The starting design was a 70-residue helical minibinder set against a putative aspartyl protease from Mucilaginibacter.

Target sequence: MSYNLKVLTNGLVICEISVVNPGTGKTATCNALIDTGAEITLLCPSVFDELEFNDNQLAEGGTSSLDGDGKSKVAIVDMKLPSTNWTSFRTLVYRKDISKRVEYDAIIGVNILRNYQFVYHGAKKTAWLDEV

Starting binder: MEELKRELARLLDELKDIIYKKFGKGIVKDMMKALVAYLMGGNNPDEITEEEMREIIEDAREYIEYLKSQ

Predicted complex (target, then binder):
């Protein structure tokens, strides 16, 4: 199964995602950057906070990321590509500030991407994920 | 209750191994913390009933089966 991704004129690879608090069904939609240089998957605070996790349903994670401090809130979400049947069930996400950009509010990292073949053809402005 | 706690501990150890292989070493600790918070559903660990514990165990088994099917 292949899942088409959008390649912007600046070369960034973006997809729209839906994320769900599995305990309540609260849902948020945003654009995510496909980032093979990120170890973890992030939601910016505004998107994360739309999911309305109770404090008791959150944990604190440490990251050694070059951009982050030592601690961030972490949670389990379900994640979907709305126009497809792609789902990532019970996925770890970090609540982290992302450099303010209009193109994305989330980052999909290699913790998810490692389970796919990611294809990127920069000259043709095409990209996709293949199930393995 | 002691037997149920042992079973949950075994399931969490199994999940840890699967998560390490599926999602990578760097996130295992954080994912286990988040997963425990999710499975507990906000329940106080000191006040969990046996019925609540059985539901948590069932959810953990279901997630293990899901990960194995991927």
């Amino acid at each position: 199964m292949s899942y088409n991704l959008k390649v912007l004129t600046n070369g960034l690879v973006i997809c729209e995602i839906s994320v769900v608090n599995p305990g309540t069904g609260k849902t948020a939609t945003c654009n995510a950057l496909i980032d093979t240089g990120a170890e973890i998957t992030l939601l910016c605070p505004s998107v994360f906070d739309e999911l309305e996790f109770n404090d008791n349903q959150l944990a604190e994670g440490g990251t050694s990321s070059l951009d982050g401090d030592g601690k961030s809130k972490v949670a389990i979400v379900d994640m979907k590509l709305p126009s497809t049947n792609w789902t990532s069930f019970r996925t770890l996400v970090y609540r982290k500030d992302i450099s303010k950009r209009v193109e994305y509010d989330a980052i999909i990292g290699v913790n998810i991407l490692r389970n796919y073949q990611f294809v990127y053809h920069g000259a043709k402005k095409t990209a996709w994920l293949d199930e393995v | 209750m002691e037997e149920l706690k042992r079973e949950l501990a075994r399931l969490l150890d199994e999940l840890k191994d699967i998560i390490y292989k599926k999602f990578g070493k760097g996130i295992v600790k954080d994912m286990m913390k988040a997963l425990v918070a999710y499975l507990m559903g906000g329940n106080n660990p000191d006040e969990i009933t046996e019925e609540e514990m059985r539901e948590i165990i069932e959810d953990a088994r279901e997630y293990i089966e899901y990960l194995k099917s991927q």

Every structure and every verdict on binding here came from computation, not experiment.

The binder's second helix lay across the target's strands. Its I27 and M31 met target L92, D30 and K33 hydrogen-bonded to the target backbone at G62 and E60, and A34 sat against target V74, A75 and I76. Further along, A37 touched target Q57, and Y38 lay among target P22, I76 and R90. From the third helix, Y63 and Y66 held the target loop carrying F89 and R90. Each round started from the baseline, meaning the best design up to that point.

## Round 1: A34F

A34F put a large ring in the middle of helix 2, where alanine had rested on target V74, A75 and I76. Predicted binding went down sharply, and the baseline stood. The variant could not be placed reliably, probably because the helix lay too close to the strands to admit a phenylalanine.

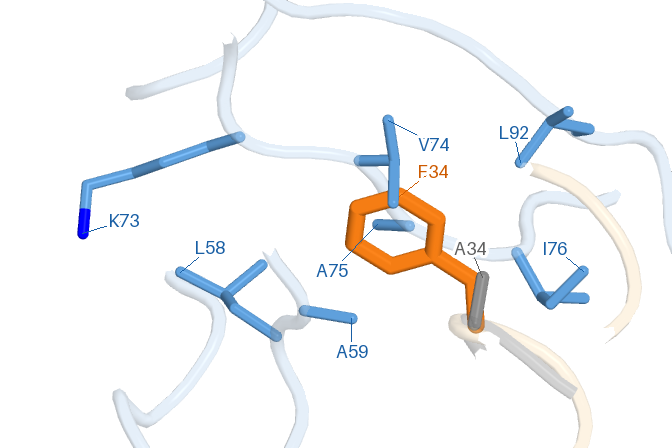
A34F overlaid on the earlier pose near target V74, A75 and I76, with the old side chain gray, the new one orange and target residues blue. Dashes in these pictures mark polar contacts in a single prediction; the description keeps to bonds found in a majority of the models.

## Round 2: G24Y+Y38R

Binder G24, in a loop, grazed target R114, while Y38 contacted target P22 and I76 and hydrogen-bonded to R90. G24Y+Y38R greatly weakened modelled binding and was discarded. Y24 reached target E39, but R38 lost target P22 and the hydrogen bond, and brought its positive charge close to target R90. Repulsion is a plausible cause, though the edits were not separated.

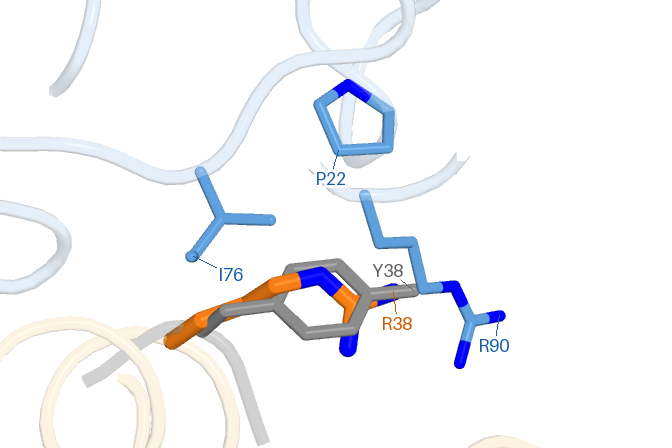
Y38R beside target P22, I76 and R90.

## Round 3: I27E

I27E placed an acid where isoleucine had leaned on target L92 and N111. The variant was dropped, as it was predicted to bind worse. E27 formed a salt bridge with target R114 but gave up the isoleucine's contacts, suggesting that the charge pair did not repay the lost packing.

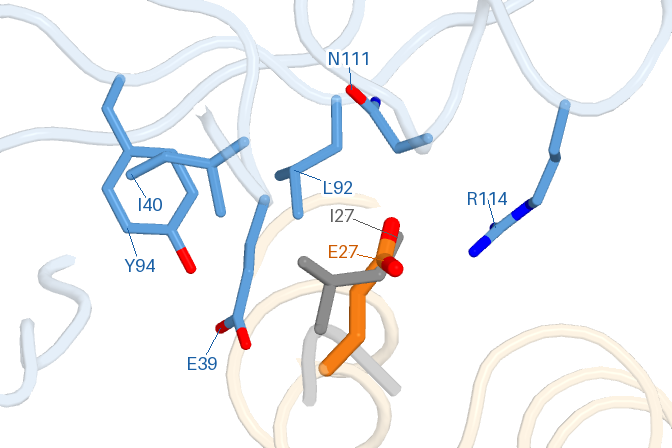
I27E among target L92, Y94, N111 and R114.

## Round 4: G42Q

G42Q added a side chain at the end of helix 2, where glycine only brushed target N56. Predicted affinity increased, and this became the baseline. Q42 settled against target G23, and binder A37 picked up target L58. The longer residue probably extended the edge of the interface.

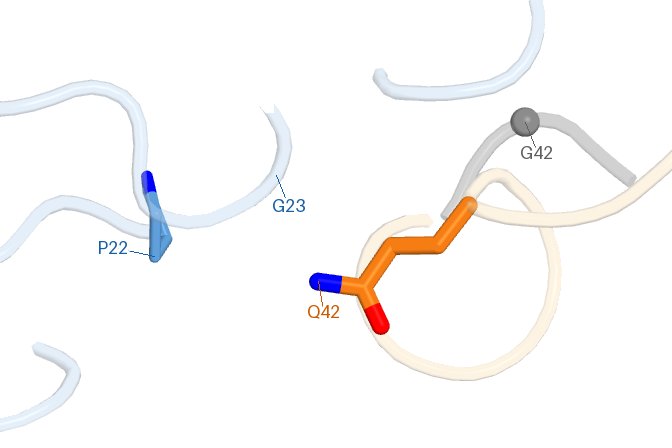
G42Q near target P22 and G23, with the old binder overlaid on the new pose.

## Round 5: Y66K

Y66K replaced the helix 3 tyrosine that lay against target F89. Computed binding went down, so tyrosine stayed. K66 still reached target F89, but binder Y63 lost its contact with that ring and I27 slipped off target L92. A flexible lysine may support this aromatic patch less well than a flat ring.

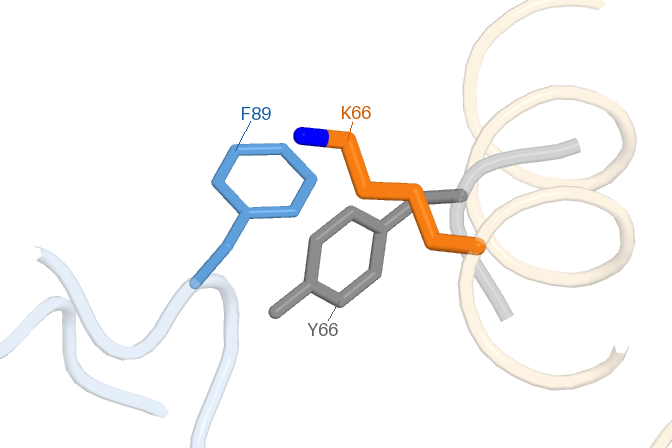
Y66K next to target F89.

## Round 6: Y20E+M31K

Binder Y20, in helix 1, had no lasting contact with the target, and M31 rested on target L92. Y20E+M31K strengthened predicted binding, and both edits entered the baseline. E20 made no consistent contact either. K31 lay along target I76 and L92 and hydrogen-bonded to the backbone of target R90. Elsewhere, the backbone of binder K22 gained a bond to target N115, while binder F23, I27 and L35 lost some packing.

Lysine seems suited to this spot, with a hydrocarbon stem for the nonpolar surface and an amine for a backbone carbonyl, but this round alone could not divide the credit.

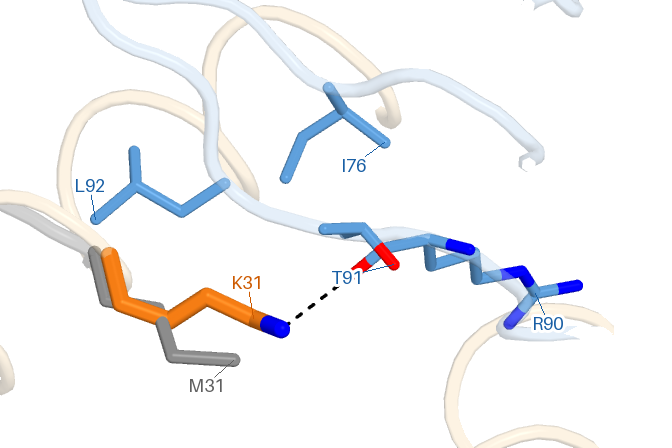
M31K with target I76, R90, T91 and L92.

## Round 7: Q42R+Y63L

Binder Q42 touched target G23, and Y63 lay against target R90 and hydrogen-bonded to its backbone. The Q42R+Y63L variant was expected to bind far worse and was set aside. R42 kept the G23 contact. L63 touched target F89 and R90 but had no hydroxyl for the bond, and binder Y66 also lost its bond to the target F89 backbone. A looser hold on that loop is the likely explanation, although the added charge at 42 may have contributed.

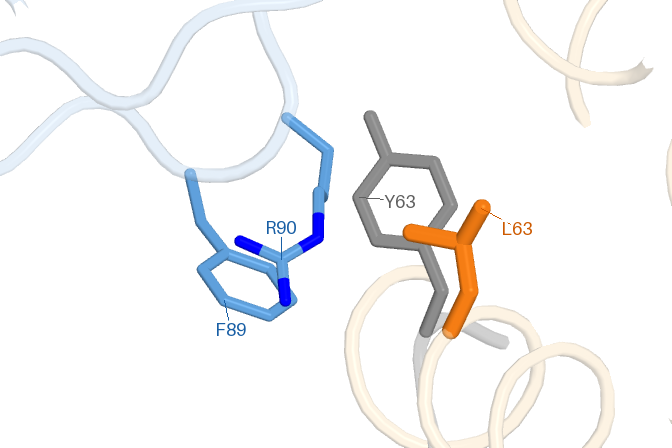
Y63L against target F89 and R90.

## Round 8: Q42M

Q42M exchanged the glutamine beside target G23 for a nonpolar residue of similar length. Predicted affinity was roughly maintained, and the baseline kept glutamine. M42 made the same contact, so reach probably mattered more here than the amide.

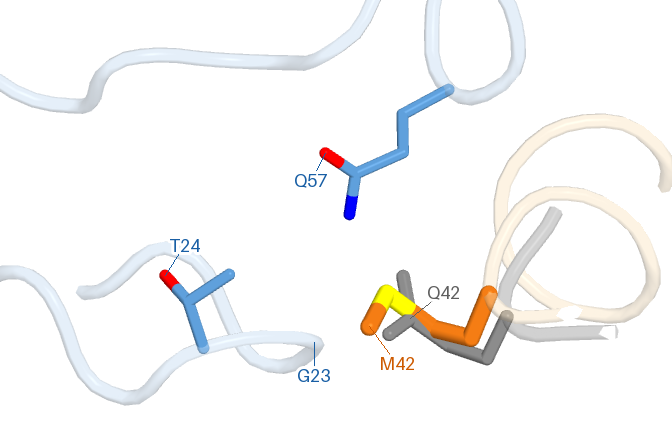
Q42M near target G23, T24 and Q57.

## Round 9: K22R+D30Y

The backbone of binder K22, in helix 1, bonded to target R114 and N115, while D30 fitted against target G61 and Y94 and hydrogen-bonded to the tyrosine. With K22R+D30Y, predicted binding fell steeply, and neither edit was kept. No dependable arrangement of the complex emerged. I suspect the bulky ring at 30 more than the conservative change at 22, but neither was tested alone.

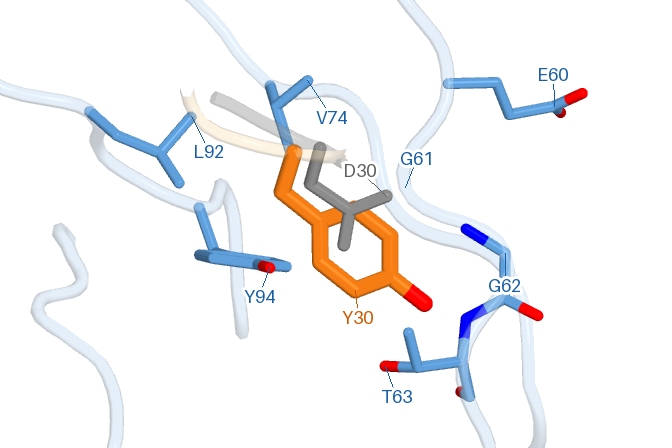
D30Y overlaid on the earlier pose near target G61, G62 and Y94.

## Round 10: L35I

L35I changed a helix 2 leucine that only skimmed target I76. The edit greatly weakened computed binding, and leucine remained. I35 made fuller contact with target I76 and binder I27 regained target L92, but K31 lost target I76 and A34 lost target V74. Branching closer to the backbone may have shifted the helix, though the contacts hardly explain so large a loss.

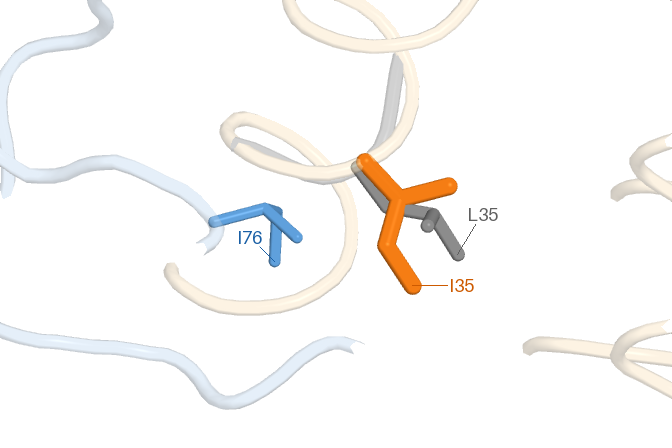
L35I beside target I76.

## Round 11: I27Y+D59N

Binder I27 now sat loosely among target E39, I40, L92, Y94 and N111, and D59, in helix 3, formed a salt bridge with target R90. The I27Y+D59N variant was rejected, with far worse predicted binding. Y27 contacted target L92 and hydrogen-bonded to N111, but N59 let go of the target and binder K22 lost its bond to target N115. Either the missing salt bridge or the bulk at 27 could have been responsible.

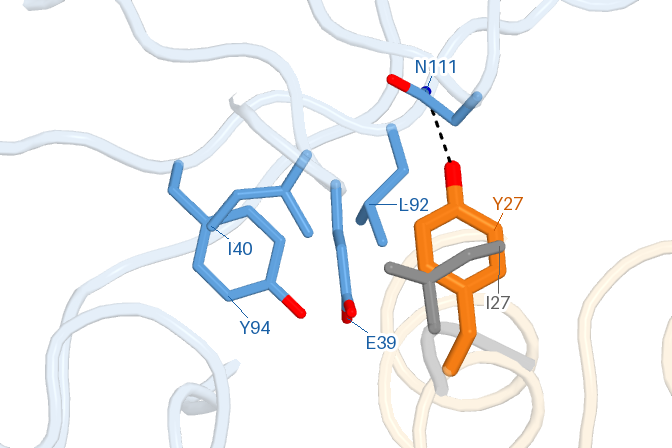
I27Y among target E39, I40, L92, Y94 and N111.

## Round 12: A37V+Y38M

Binder A37 met target Q57, and Y38 covered target P22, I76 and R90. Modelled affinity decreased after A37V+Y38M, leaving the baseline in place. Both new residues kept those partners, but binder A34 lost target V74. Valine may have lifted the helix a little, or methionine may have filled the ring's space less well.

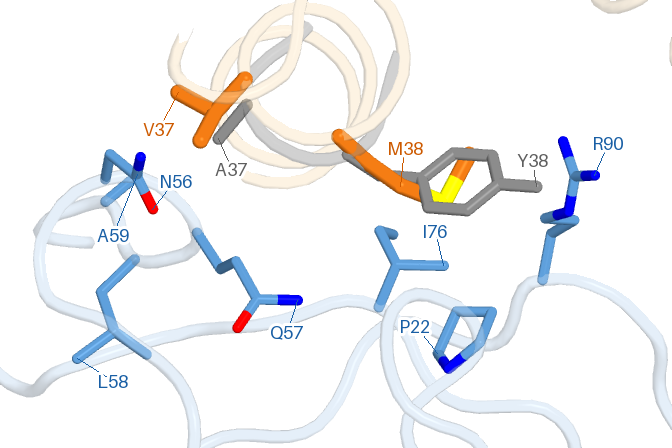
A37V+Y38M with target P22, Q57, I76 and R90.

## Round 13: I27D+Y38V

I27D+Y38V altered the isoleucine lying lightly near target L92 and N111 and the tyrosine on target P22, I76 and R90. Predicted binding dropped a long way, and the pair was not carried forward. The binder's position became uncertain. An acid on a partly nonpolar surface and a short valine in place of a ring could each have hurt.

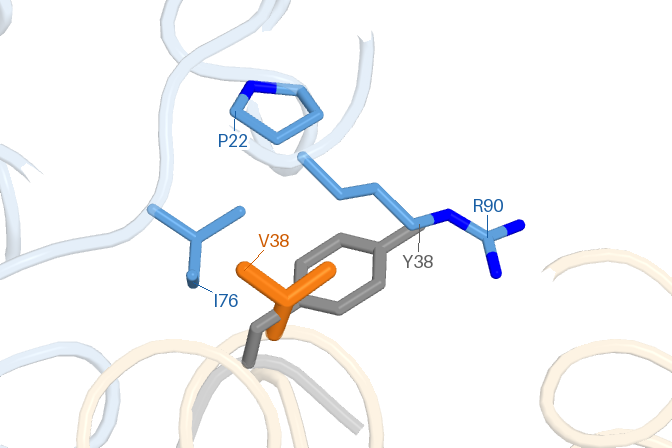
Y38V overlaid on the earlier pose beside target P22, I76 and R90.

## Round 14: K22W+A34M

Binder K22 bonded through its backbone to target R114 and N115, and A34 nestled against target V74, A75 and I76. K22W+A34M severely weakened predicted binding, so the baseline held. There was no trustworthy pose to inspect. Crowding at 34 would agree with A34F, although the tryptophan cannot be excluded.

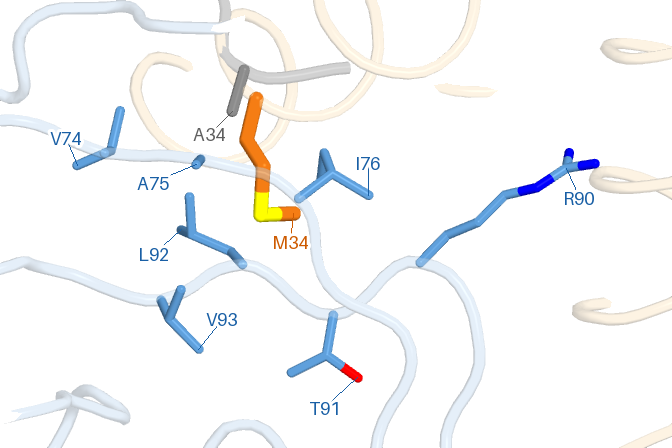
A34M overlaid on the earlier pose near target V74, A75, I76 and L92.

## Round 15: F23Q

F23Q replaced a helix 1 ring that rested on target N111. This variant was a keeper, predicted to bind better, and became the baseline. Q23 only grazed target N111 and R114, and binder K22 lost its backbone bond to target R114, so the contacts do not explain the gain. Possibly an amide suited this polar edge better than a hydrophobic ring.

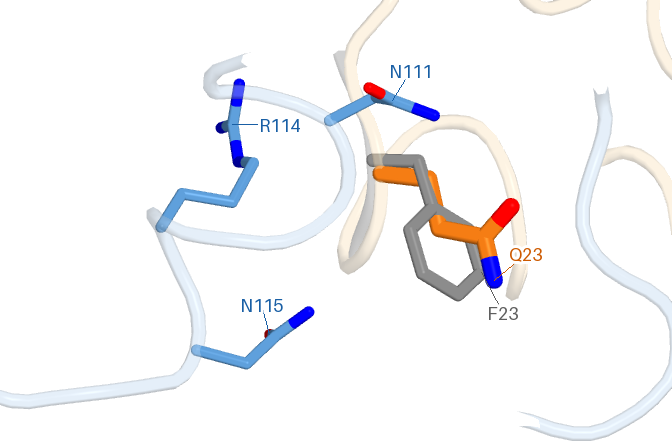
F23Q near target N111, R114 and N115.

## Round 16: K31M

K31M restored the original methionine where lysine lay on target I76 and L92 and bonded to the R90 backbone. Computed affinity decreased, and lysine was retained. M31 kept the nonpolar contacts but not the hydrogen bond. The salt bridge from binder D59 to target R90 also disappeared, as did a bond from Y66 to the target T87 backbone. This edit isolated the lysine's value and suggests that its amine helped seat the target loop against helix 3.

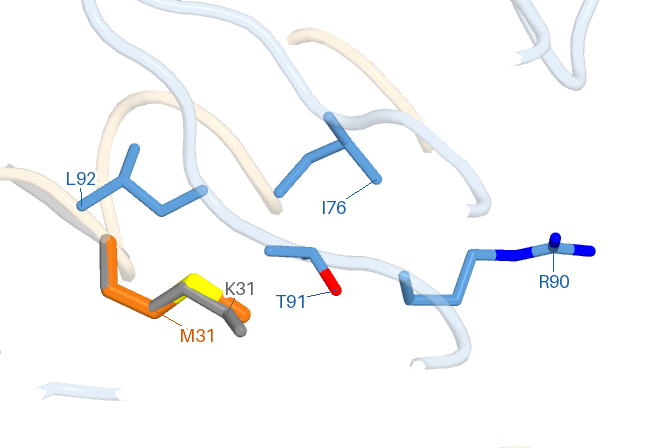
K31M with target I76, R90, T91 and L92.

## Round 17: K31F+Y38H

Binder K31 bonded to the backbone of target R90, Y38 bonded to the same arginine, and both touched target I76. With K31F+Y38H, expected binding went down heavily, and the baseline was unchanged. H38 preserved the tyrosine's contacts. F31 covered target I76 and L92 without the backbone bond, and the links from D59 to target R90 and Y66 to target T87 vanished again, though Q23 gained a bond to target N111. The resemblance to K31M points toward position 31, without clearing the histidine.

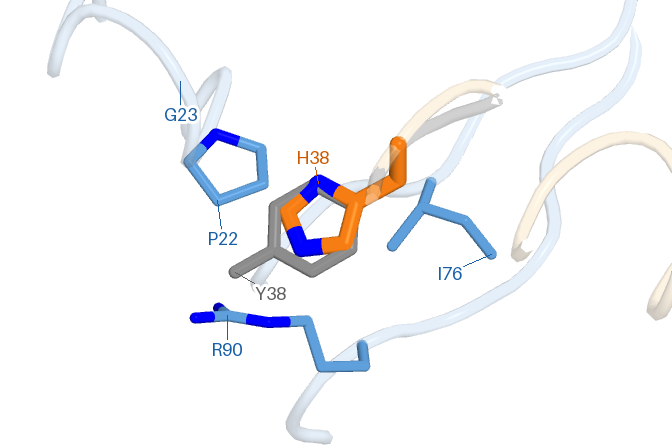
Y38H beside target P22, G23, I76 and R90.

## Round 18: K22F

K22F changed the lysine whose backbone bonded to target N115. The edit weakened modelled binding and was left behind. The F22 backbone kept that bond and added another to target R114, so the contacts offer no explanation. A hydrophobic ring may simply have been unwelcome in these polar surroundings.

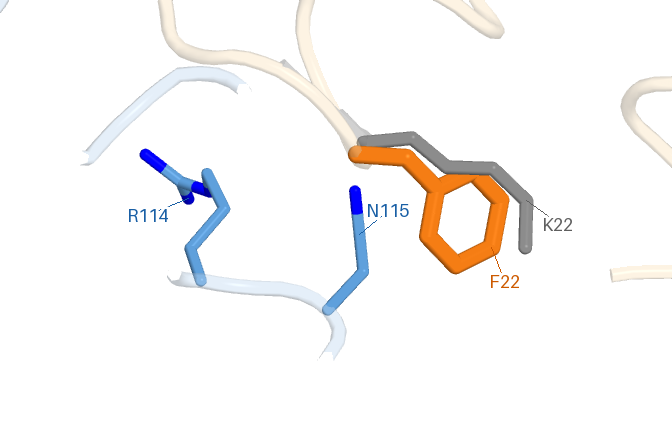
K22F near target R114 and N115.

## Round 19: G41L

G41L added bulk late in helix 2, where glycine lightly touched target N56 and Q57. The variant was predicted to bind far worse and was dropped. It found no well-defined position on the target, perhaps because there was too little room for leucine near target N56.

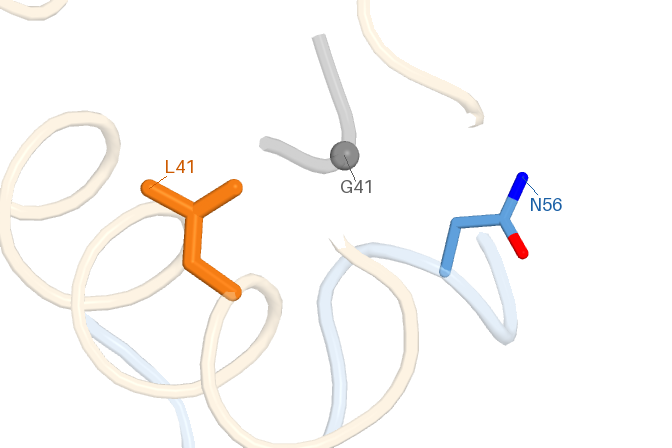
G41L overlaid on the earlier pose beside target N56.

## The best design and what the target wants

The best design was the round 15 baseline, Y20E+F23Q+M31K+G42Q. It was predicted to bind far better than the start, with a confidently modelled interface.

Final binder: MEELKRELARLLDELKDIIEKKQGKGIVKDKMKALVAYLMGQNNPDEITEEEMREIIEDAREYIEYLKSQ

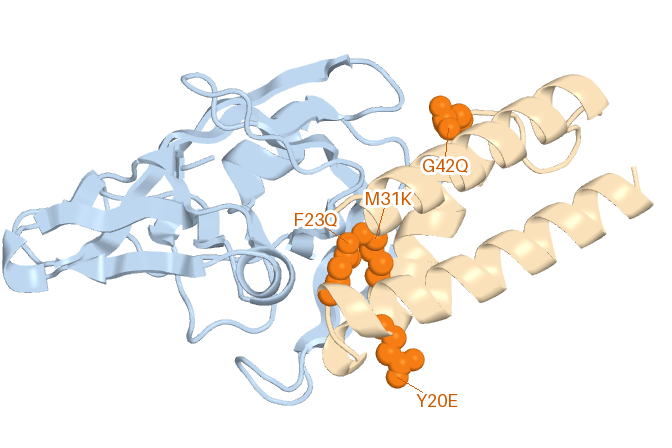
The final complex, with the target pale blue, the binder pale orange and side chains that differ from the start as orange spheres.

The predictions favor a helix lying close against the target's strands, with small residues where space appears tight: alanine at 34 over target V74, A75 and I76, and glycine at 41. Along that helix they prefer isoleucine to an acid at 27, leucine to isoleucine at 35, and glutamine or methionine at 42 to reach target G23. Binder D30, K33 and A37 complete this face.

They also favor a polar network around target R90 and its loop. Lysine at 31 supplies both packing and a backbone hydrogen bond, D59 supplies the opposite charge, and tyrosines at 38, 63 and 66 combine rings with hydrogen-bonding hydroxyls. The case for binder D30, A37, Y38, D59 and Y63 is less direct, because they were changed only in paired edits, and K33 was never varied.

The things to avoid, on these predictions, are bulk at binder positions 34 and 41, a purely nonpolar residue at 31, lysine at 66, phenylalanine at 22 or 23 on the polar rim, and probably a positive charge at 38 beside target R90.